Mutational analysis of an antibody Fv modelled against a DUF5626 family protein

The target is a DUF5626 family protein, possibly a single domain of it, with the sequence: MNYTTGSTMYLPYGSYTRKVTGTSIAVSMGFTAKTYVSKNTANTKITSATNPWGQAWLGSLDTPTLSRPSKKSAKVTSQFTNNVASTTVWVKGTIVENHKLVTTYFL

The starting binder is an antibody Fv, made of heavy chain (HC) and light chain (LC) variable domains: VH: EVQLVESGGGLVQPGGSLRLSCAASGFTSKDGQMHWVRQAPGKGLEWVASIDLGDGKTYYADSVKGRFTISADTSKNTAYLQMNSLRAEDTAVYYCARTDDDEGIGLAYWGQGTLVTVSS VL: DIQMTQSPSSLSASVGDRVTITCRASQSIYNELAWYQQKPGKAPKLLIYSASTLQSGVPSRFSGSRSGTDFTLTISSLQPEDFATYYCQQYYDTLYTFGQGTKVEIK

Predicted starting complex, target first:
């Protein structure tokens, strides 16, 4: 599946609240993630994902839903429908290299 | 309801082997951490081994490294501790423990323990 | 290895007393310390993680604090169910060492 790589945020050690957002011409979607970063990388994770939201232009979105594909990732998913098609859209935040929160999306 | 149940303890002679199992239920995440912690009779807690269920990395206390192997079968929601070359000082109650999916890193869930006795 | 030294090894106290138990790390572990309670014949129970964060369902009379490499568990008003052995545990490195324990007994 093709996707876009969005922003990368640096994560200091400790707990932080971050907004994970993806935007295209037709759709914006996001959620709030709490992250915990440890020097012991086994302990680094996303501790919560909340407040899913979405906005569409010239179409509609189903209620956005959150999922946790792994302890280091969280994803908001919705169904975008317009005059032409209905397609699954999503935004995902992933902790990589212990200190980077990378946003990827398919909007 | 979250539950951890150990099994496989018993009496074994020095130099022998034993395999402990920790059956987990009620967890929604598949990538937390599973730990084995032991307690010799009348003594304190001693961490033994852990496995990160997300990437499969394993870690061992120096006292057991080379002799014990922690593993997990995620299809059965079960962790294992293979104990080889057992010594008298390995005699203990062995607990399995797990991190919470959404809380901090502490060992939030514990089994009841299984007794391993290593004696001639 | 990071060594965790608890003090005292035991103490006697009465219901209603304020009890303080300390744990010293042999090197900096930042806030990556947990406290556990264990009653005879039972598995340990998590009380506090991240040095000062109370686990869900734990009474507010328990609190934790940090000063450098010294960590303190405080029970503000000891209750009958609090007579137990208490352990600290570091999770800063991958070896997860415990302190030797502090037994709290009825005076």
């Amino acid at each position: 599946m093709n996707y876009t790589t969005g922003s990368t945020m640096y994560l200091p050690y400790g707990s932080y609240t971050r907004k994970v957002t993806g935007t295209s011409i037709a759709v914006s979607m996001g959620f709030t993630a709490k992250t915990y970063v440890s020097k012991n990388t086994a302990n680094t994770k996303i501790t919560s994902a909340t407040n899913p939201w979405g906005q569409a232009w010239l179409g509609s979105l189903d209620t956005p839903t959150l999922s946790r594909p792994s302890k280091k990732s969280a994803k908001v998913t919705s169904q975008f429908t317009n005059n032409v098609a209905s397609t699954t859209v999503w935004v995902k935040g992933t902790i990589v290299e212990n200190h980077k929160l990378v946003t990827t999306y398919f909007l | 309801e979250v539950q951890l149940v150990e099994s496989g303890g018993g009496l074994v002679q020095p130099g022998g082997s034993l395999r402990l199992s920790c059956a987990a239920s009620g967890f929604t995440s598949k990538d937390g951490q599973m730990h084995w912690v032991r307690q010799a009779p009348g003594k304190g807690l001693e961490w033994v081994a852990s496995i990160d269920l997300g990437d499969g990395k394993t870690y061992y206390a120096d006292s057991v490294k080379g002799r014990f192997t922690i593993s997990a079968d995620t299809s059965k929601n079960t962790a294992y501790l293979q104990m080889n070359s057992l010594r008298a000082e390995d005699t203990a109650v062995y607990y399995c423990a797990r991190t919470d999916d959404d809380e901090g890193i502490g060992l939030a869930y514990w089994g009841q323990g299984t007794l391993v006795t290593v004696s001639s | 290895d990071i060594q965790m030294t608890q003090s005292p090894s035991s103490l006697s106290a009465s219901v209603g007393d304020r009890v303080t138990i300390t744990c010293r790390a042999s090197q900096s572990i930042y806030n990556e310390l947990a406290w556990y309670q264990q009653k005879p014949g039972k598995a340990p129970k998590l009380l506090i993680y991240s040095a000062s964060t109370l686990q869900s369902g734990v009474p507010s009379r328990f609190s934790g604090s940090r000063s450098g490499t010294d960590f303190t568990l405080t029970i503000s008003s000891l209750q009958p169910e609090d007579f137990a052995t208490y352990y600290c545990q570091q999770y800063y490195d991958t070896l997860y060492t415990f302190g030797q324990g502090t037994k709290v007994e009825i005076k």

The site on the target combines strand residues Tyr36 and Lys45 to Ser48, loop residues Ser38 to Asn40, helical Ala42 and Asn43, and a further loop carrying Arg68, Ser70 and Lys71. The HC meets the basic side of this surface, while the LC lies mainly against Tyr36 to Asn43. Numbering runs sequentially along each chain, and residues without an HC or LC label belong to the target. All structures and binding effects described here are predicted by computation, not measured. Each trial is compared with the template, the best design up to that point.

Trial 1 makes the mutation HC D31V, and predicted binding is reduced. In the template, HC Asp31 of CDR-H1 rests against Ser70 and Lys71 and hydrogen bonds to the Lys71 backbone. The variant cannot be placed reliably on the target, so its contacts are unknown. Valine has neither a charge nor a side-chain hydrogen-bonding group, which probably suits this polar, basic loop poorly.

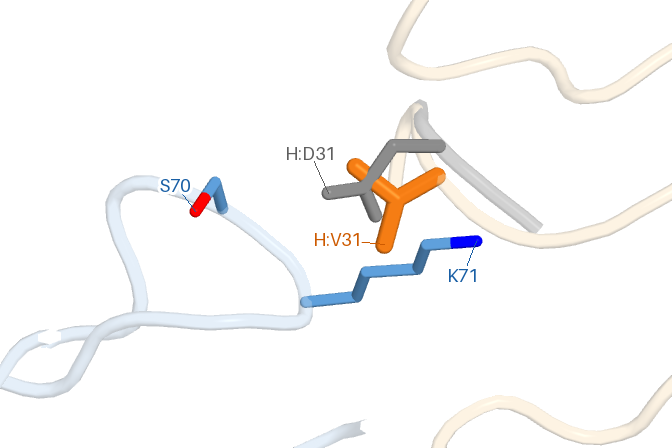
HC D31V is overlaid on the template pose beside Ser70 and Lys71, with the old side chain in gray, the new one in orange and target residues in blue. These views use one predicted model apiece and draw its polar contacts as dashes; the text counts only contacts that most of the models share.

Trial 2 combines HC K30W, HC I105M and LC T94L, and the modelled interface deteriorates sharply. HC Ile105 of CDR-H3 had been seated against Tyr36, Asn43 and Lys45, whereas HC Lys30 had no consistent partner and LC Thr94 only grazed Asn40. No dependable pose emerges. A flexible methionine may fill the isoleucine's place less well, but either of the other mutations could be responsible.

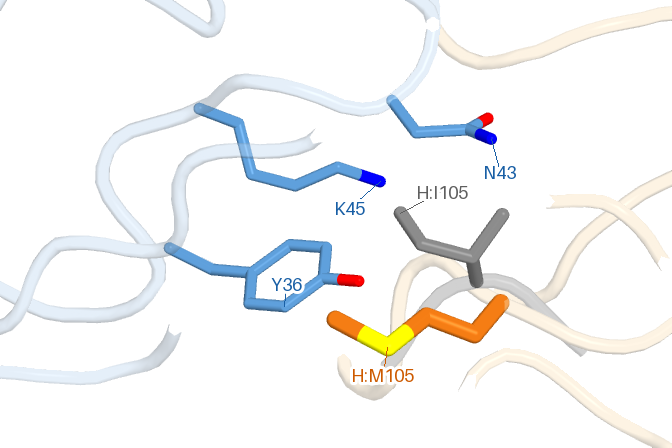
HC I105M is shown with Tyr36, Asn43 and Lys45.

In trial 3, HC D102S comes out behind in the prediction. HC Asp102 of CDR-H3 forms a salt bridge with Arg68, and the serine that replaces it merely brushes Thr47. A short, neutral hydroxyl cannot balance the arginine's charge, so the missing ion pair is the likely cause.

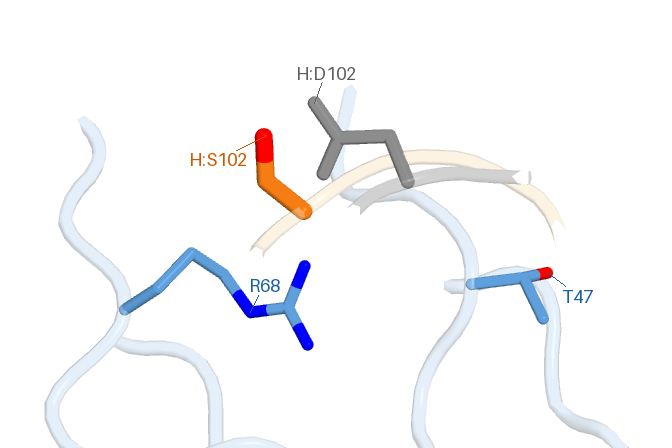
HC D102S is shown with Thr47 and Arg68.

Trial 4, LC Y96N, brings a large predicted loss. LC Tyr96 of CDR-L3 hydrogen bonds to Asn40 in the template, and without it the binding mode becomes uncertain. Asparagine can also form hydrogen bonds, but it is much shorter, suggesting that the tyrosine's reach or aromatic bulk matters as well as its polarity.

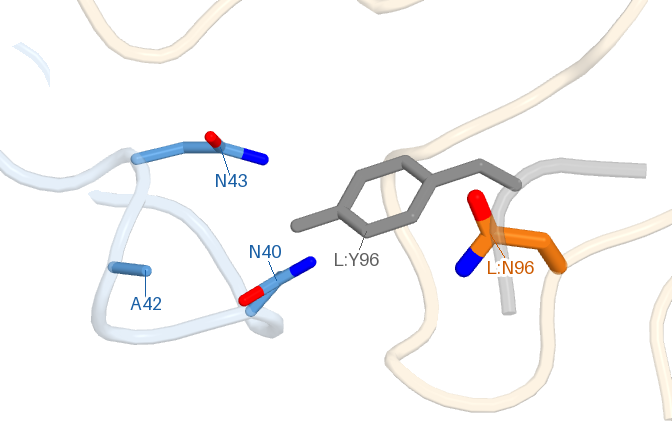
LC Y96N is shown with Asn40, Ala42 and Asn43.

With HC Q33H, HC I105L and LC D93N in trial 5, predicted affinity is much lower. HC Gln33 had hydrogen bonded to Asn43 and the Ala42 backbone, and LC Asp93 had used its own backbone to bond to Asn40. Leucine keeps the volume of HC Ile105 but branches differently against Tyr36, Asn43 and Lys45. Modest as these substitutions look, they leave no trustworthy pose, and their effects cannot be separated.

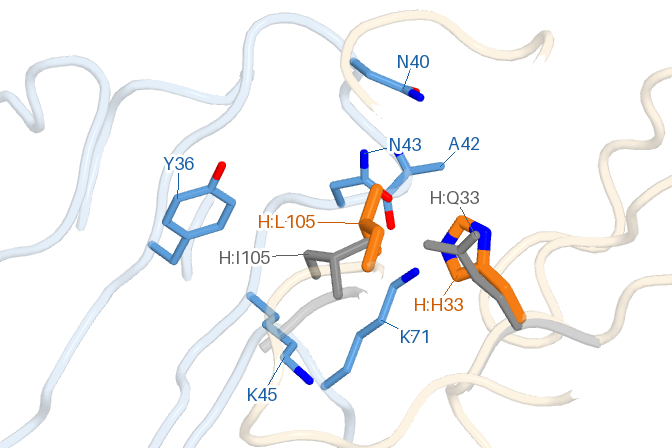
HC I105L and HC Q33H are overlaid on the template pose, near Tyr36, Ala42, Asn43 and Lys45.

Trial 6 introduces HC D31F, LC Y91I and LC T94I, and predicted binding is reduced. All three become hydrophobic residues beside polar parts of the target, and the variant's placement is unresolved. LC Tyr91 had bonded to Asn40 and Asn43 through its backbone, which isoleucine retains, although a different side chain could reshape the loop. The loss agrees with trial 1 in disfavoring a nonpolar HC residue 31, without isolating that effect.

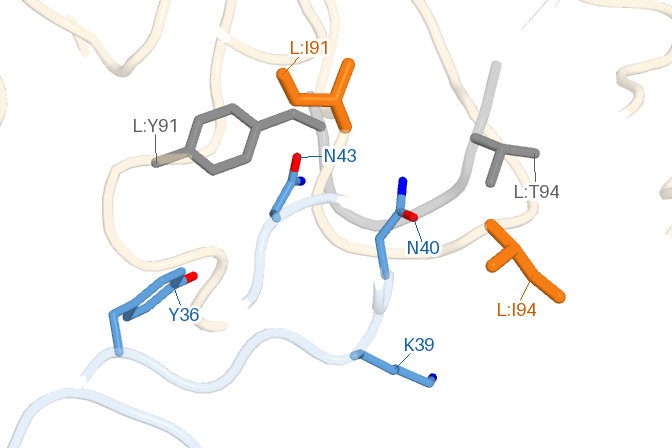
LC Y91I and LC T94I are shown with Tyr36, Lys39, Asn40 and Asn43.

For HC D101T, LC D93S and LC Y96N together in trial 7, the result is a predicted loss. HC Asp101 had made only glancing contact with Lys45, while both LC residues had hydrogen bonded to Asn40. Again there is no reliable pose. LC Y96N is harmful alone and could suffice here, though the contacts do not explain why the combination loses less than that single mutation.

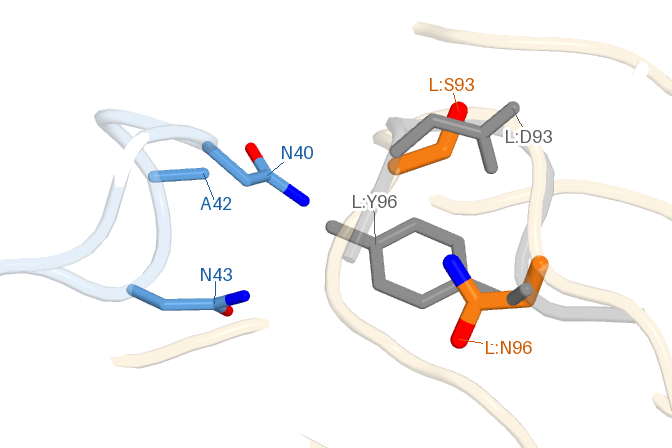
LC Y96N and LC D93S are overlaid on the template pose, near Asn40, Ala42 and Asn43.

Trial 8 makes HC E103R, HC I105N and LC Y96L, and the modelled interface deteriorates. HC Glu103 had bonded to Lys45 through its backbone, and arginine brings a positive charge near that lysine. Asparagine gives up the nonpolar surface of HC Ile105, and leucine lacks the hydroxyl that LC Tyr96 offers Asn40. Any of these could contribute, and no convincing pose is available to decide among them.

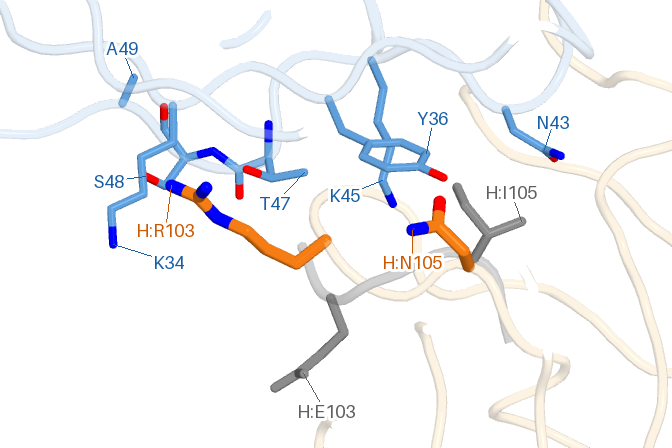
HC I105N and HC E103R are overlaid on the template pose, with target residues including Tyr36, Asn43, Lys45 and Thr47.

In trial 9, HC S29T comes out ahead in the prediction. HC Ser29 of CDR-H1 had no lasting contact with the target, while the threonine lightly touches Arg68, and HC Gln33 now also packs against Ala42. Threonine keeps the hydroxyl and adds a methyl group, which may steady the loop, although such small contact changes explain the gain only in part. This variant becomes the template.

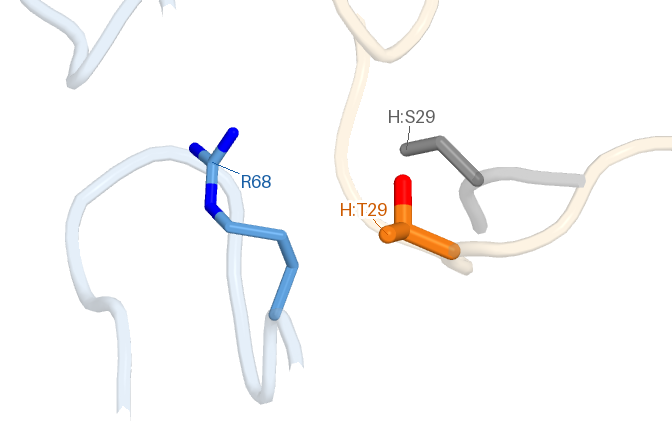
HC S29T is shown with Arg68.

Trial 10 makes HC G54E, and predicted binding is greatly reduced. HC Gly54 of CDR-H2 has no regular target contact, and the variant finds no well-defined pose, so contacts offer no explanation. An acid might seem suitable near Lys71, but glycine permits backbone angles and tight spaces that glutamate does not, and the loop may depend on that freedom.

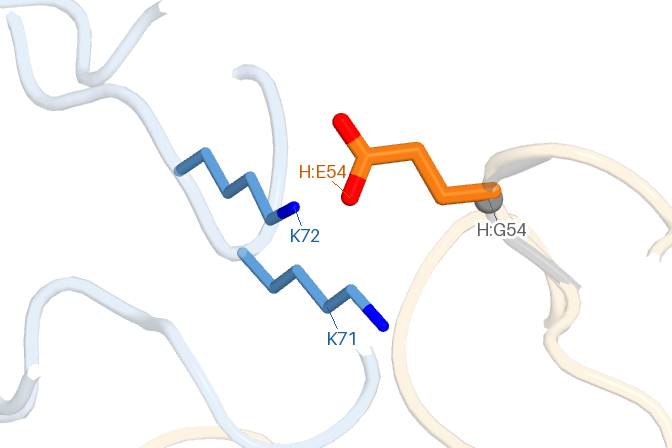
HC G54E is overlaid on the template pose, near Lys71 and Lys72.

HC D52S, in trial 11, gives a large predicted loss. In the current template, HC Asp52 of CDR-H2 forms a salt bridge with Lys71 and lies against Ala42, whereas the serine holds no stable contact. The Fv shifts, and HC Asp31 loses Ser70 and Lys71. New contacts, from LC Tyr30 to Gly14 and Tyr36 and from LC Glu32 to Asn43, do not compensate. The salt bridge therefore appears to anchor the neighboring CDR-H1 as well.

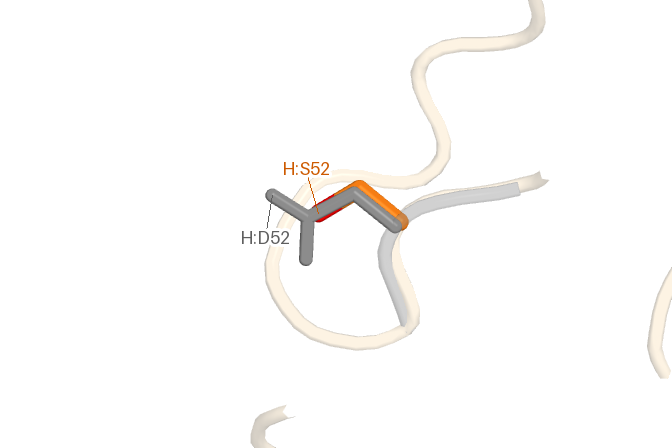
HC D52S is shown with the template laid onto the new pose, with no target residue close enough to draw.

With LC T94W in trial 12, the modelled interface deteriorates severely. LC Thr94 only skims Asn40, and the tryptophan variant cannot be positioned with confidence. The large indole may crowd the CDR-L3 residues that bond to Asn40. Light contact at a position does not necessarily mean that there is room to fill.

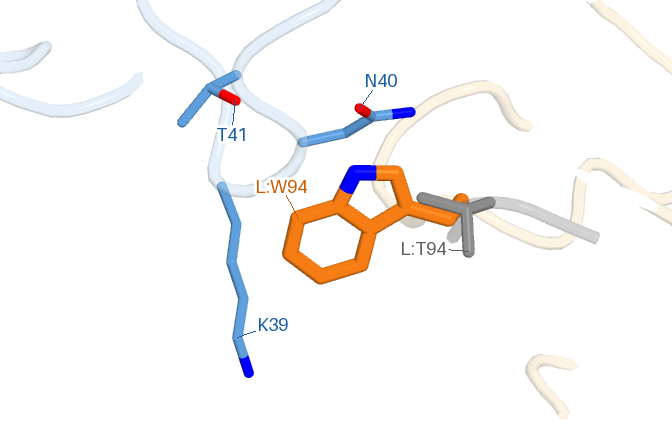
LC T94W is shown with Lys39, Asn40 and Thr41.

Trial 13 places LC T94N at the same position, and predicted affinity is lower. The asparagine turns the marginal contact with Asn40 into a hydrogen bond, but HC Asp52 no longer packs against Ala42. A small polar residue thus seems easier to accommodate than tryptophan, yet the new bond apparently does not repay the adjustment elsewhere.

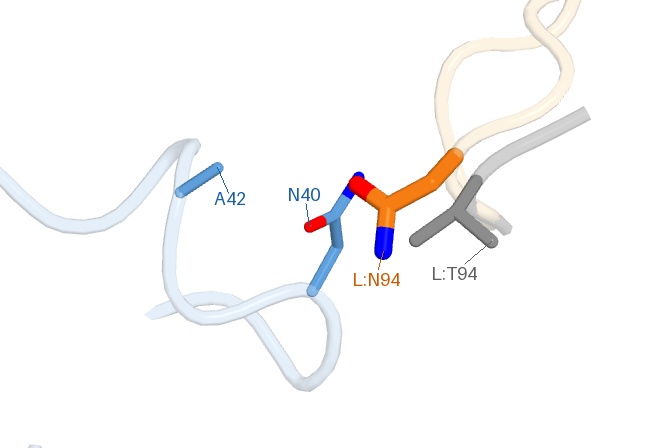
LC T94N is shown with Asn40 and Ala42.

Trial 14 joins HC D52S, HC D101E and HC D102S, and falls far behind in the prediction. The salt bridges to Lys71 and Arg68 disappear, as does the backbone hydrogen bond that HC Asp101 makes to Lys45 in this template. None of the replacements keeps a steady contact. The pose moves, separating HC Asp31 from Ser70 and breaking the LC Asp93 bond to Asn40, although LC Thr94 now packs against Asn40. Both serine mutations are unfavorable alone, so the effect of HC D101E remains unknown.

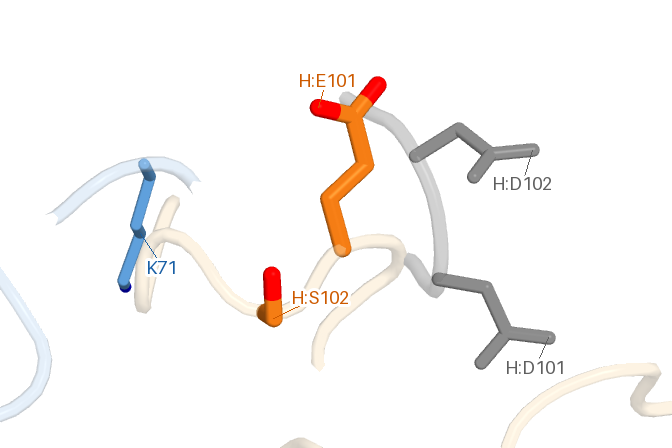
HC D102S and HC D101E are shown with Lys71, with the template laid onto the new pose.

In trial 15, HC D101T alone makes predicted affinity much lower. The backbone bond to Lys45 is lost, and the threonine finds no regular partner. The Fv shifts with the same outlying changes as in trial 11: HC Asp31 leaves Ser70 and Lys71, while LC Tyr30 and LC Glu32 gain contacts. Because the lost bond belongs to the backbone, the aspartate probably acts indirectly, through the shape or charge of CDR-H3.

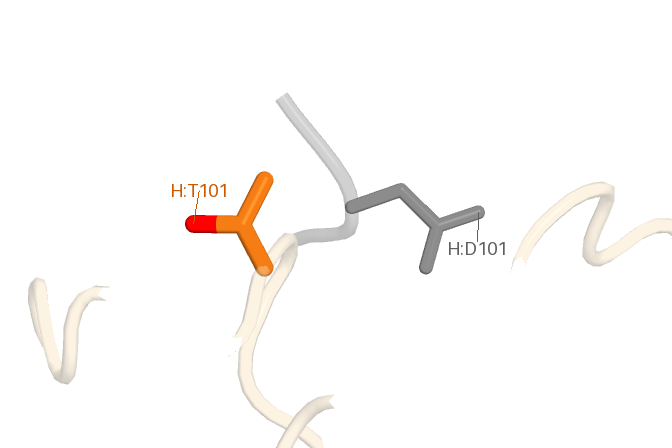
HC D101T is shown with the template laid onto the new pose, with no target residue within drawing range.

Trial 16 combines HC Q33L, HC T99D and LC T94N, and the modelled interface improves. HC Thr99 had no steady partner, but the aspartate forms a salt bridge with Lys45. HC Leu33 gives up the glutamine's hydrogen bonds and only lightly touches Ala42 and Asn43, while LC Asn94 again bonds to Asn40. Elsewhere, HC Thr28 gains packing against Arg68 and HC Asp52 loses it against Ala42. Since LC T94N is unfavorable alone, the gain presumably involves one or both HC mutations. The new salt bridge is a plausible source, but it is not tested separately. All three mutations are carried forward.

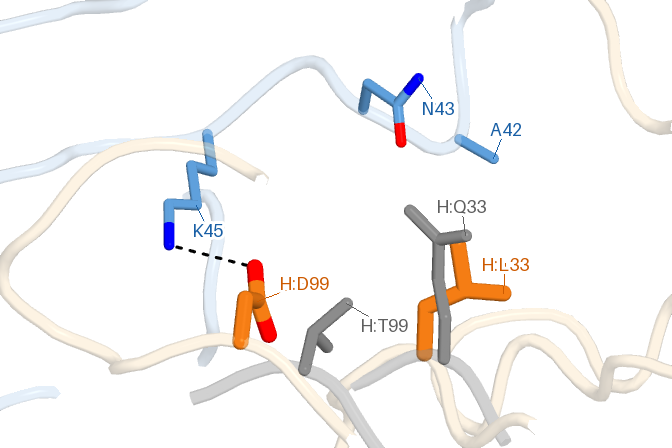
HC Q33L and HC T99D are shown with Ala42, Asn43 and Lys45.

The best design overall carries HC S29T, HC Q33L, HC T99D and LC T94N. Its predicted binding is greatly improved over the start, although confidence in the modelled interface is only moderate. Its sequence is: VH: EVQLVESGGGLVQPGGSLRLSCAASGFTTKDGLMHWVRQAPGKGLEWVASIDLGDGKTYYADSVKGRFTISADTSKNTAYLQMNSLRAEDTAVYYCARDDDDEGIGLAYWGQGTLVTVSS VL: DIQMTQSPSSLSASVGDRVTITCRASQSIYNELAWYQQKPGKAPKLLIYSASTLQSGVPSRFSGSRSGTDFTLTISSLQPEDFATYYCQQYYDNLYTFGQGTKVEIK

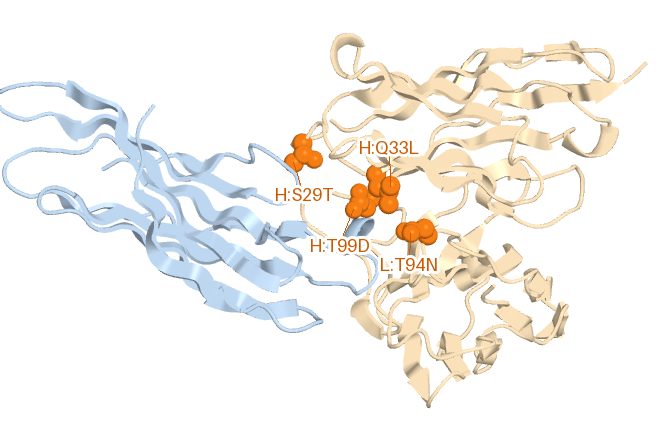
The final complex shows the target in pale blue and the binder in pale orange, with side chains that differ from the start as orange spheres.

Taken together, the predictions favor a binder that meets this target's basic residues with carboxylates: HC Asp52 at Lys71, HC Asp102 at Arg68 and, less certainly, HC Asp99 at Lys45. They also favor HC Asp31 against Ser70 and Lys71, threonine at HC 29, which lies against Ser70 in the final model, and aspartate at HC 101, apparently to support a CDR-H3 whose backbone bonds to Lys45. HC Ile105 supplies nonpolar packing against Tyr36, Asn43 and Lys45, though its replacements are tested only in combinations. On the LC side, the modelled interface uses LC Glu32 at Tyr36 and Ser38, LC Tyr92 against Lys39, and CDR-L3 hydrogen bonds to Asn40 and Asn43, with the long polar side chain of LC Tyr96 favored at Asn40. The predictions argue against neutralizing the interface aspartates of the HC, shortening LC Tyr96, placing glutamate at HC Gly54, or putting a bulky hydrophobic side chain at LC 94.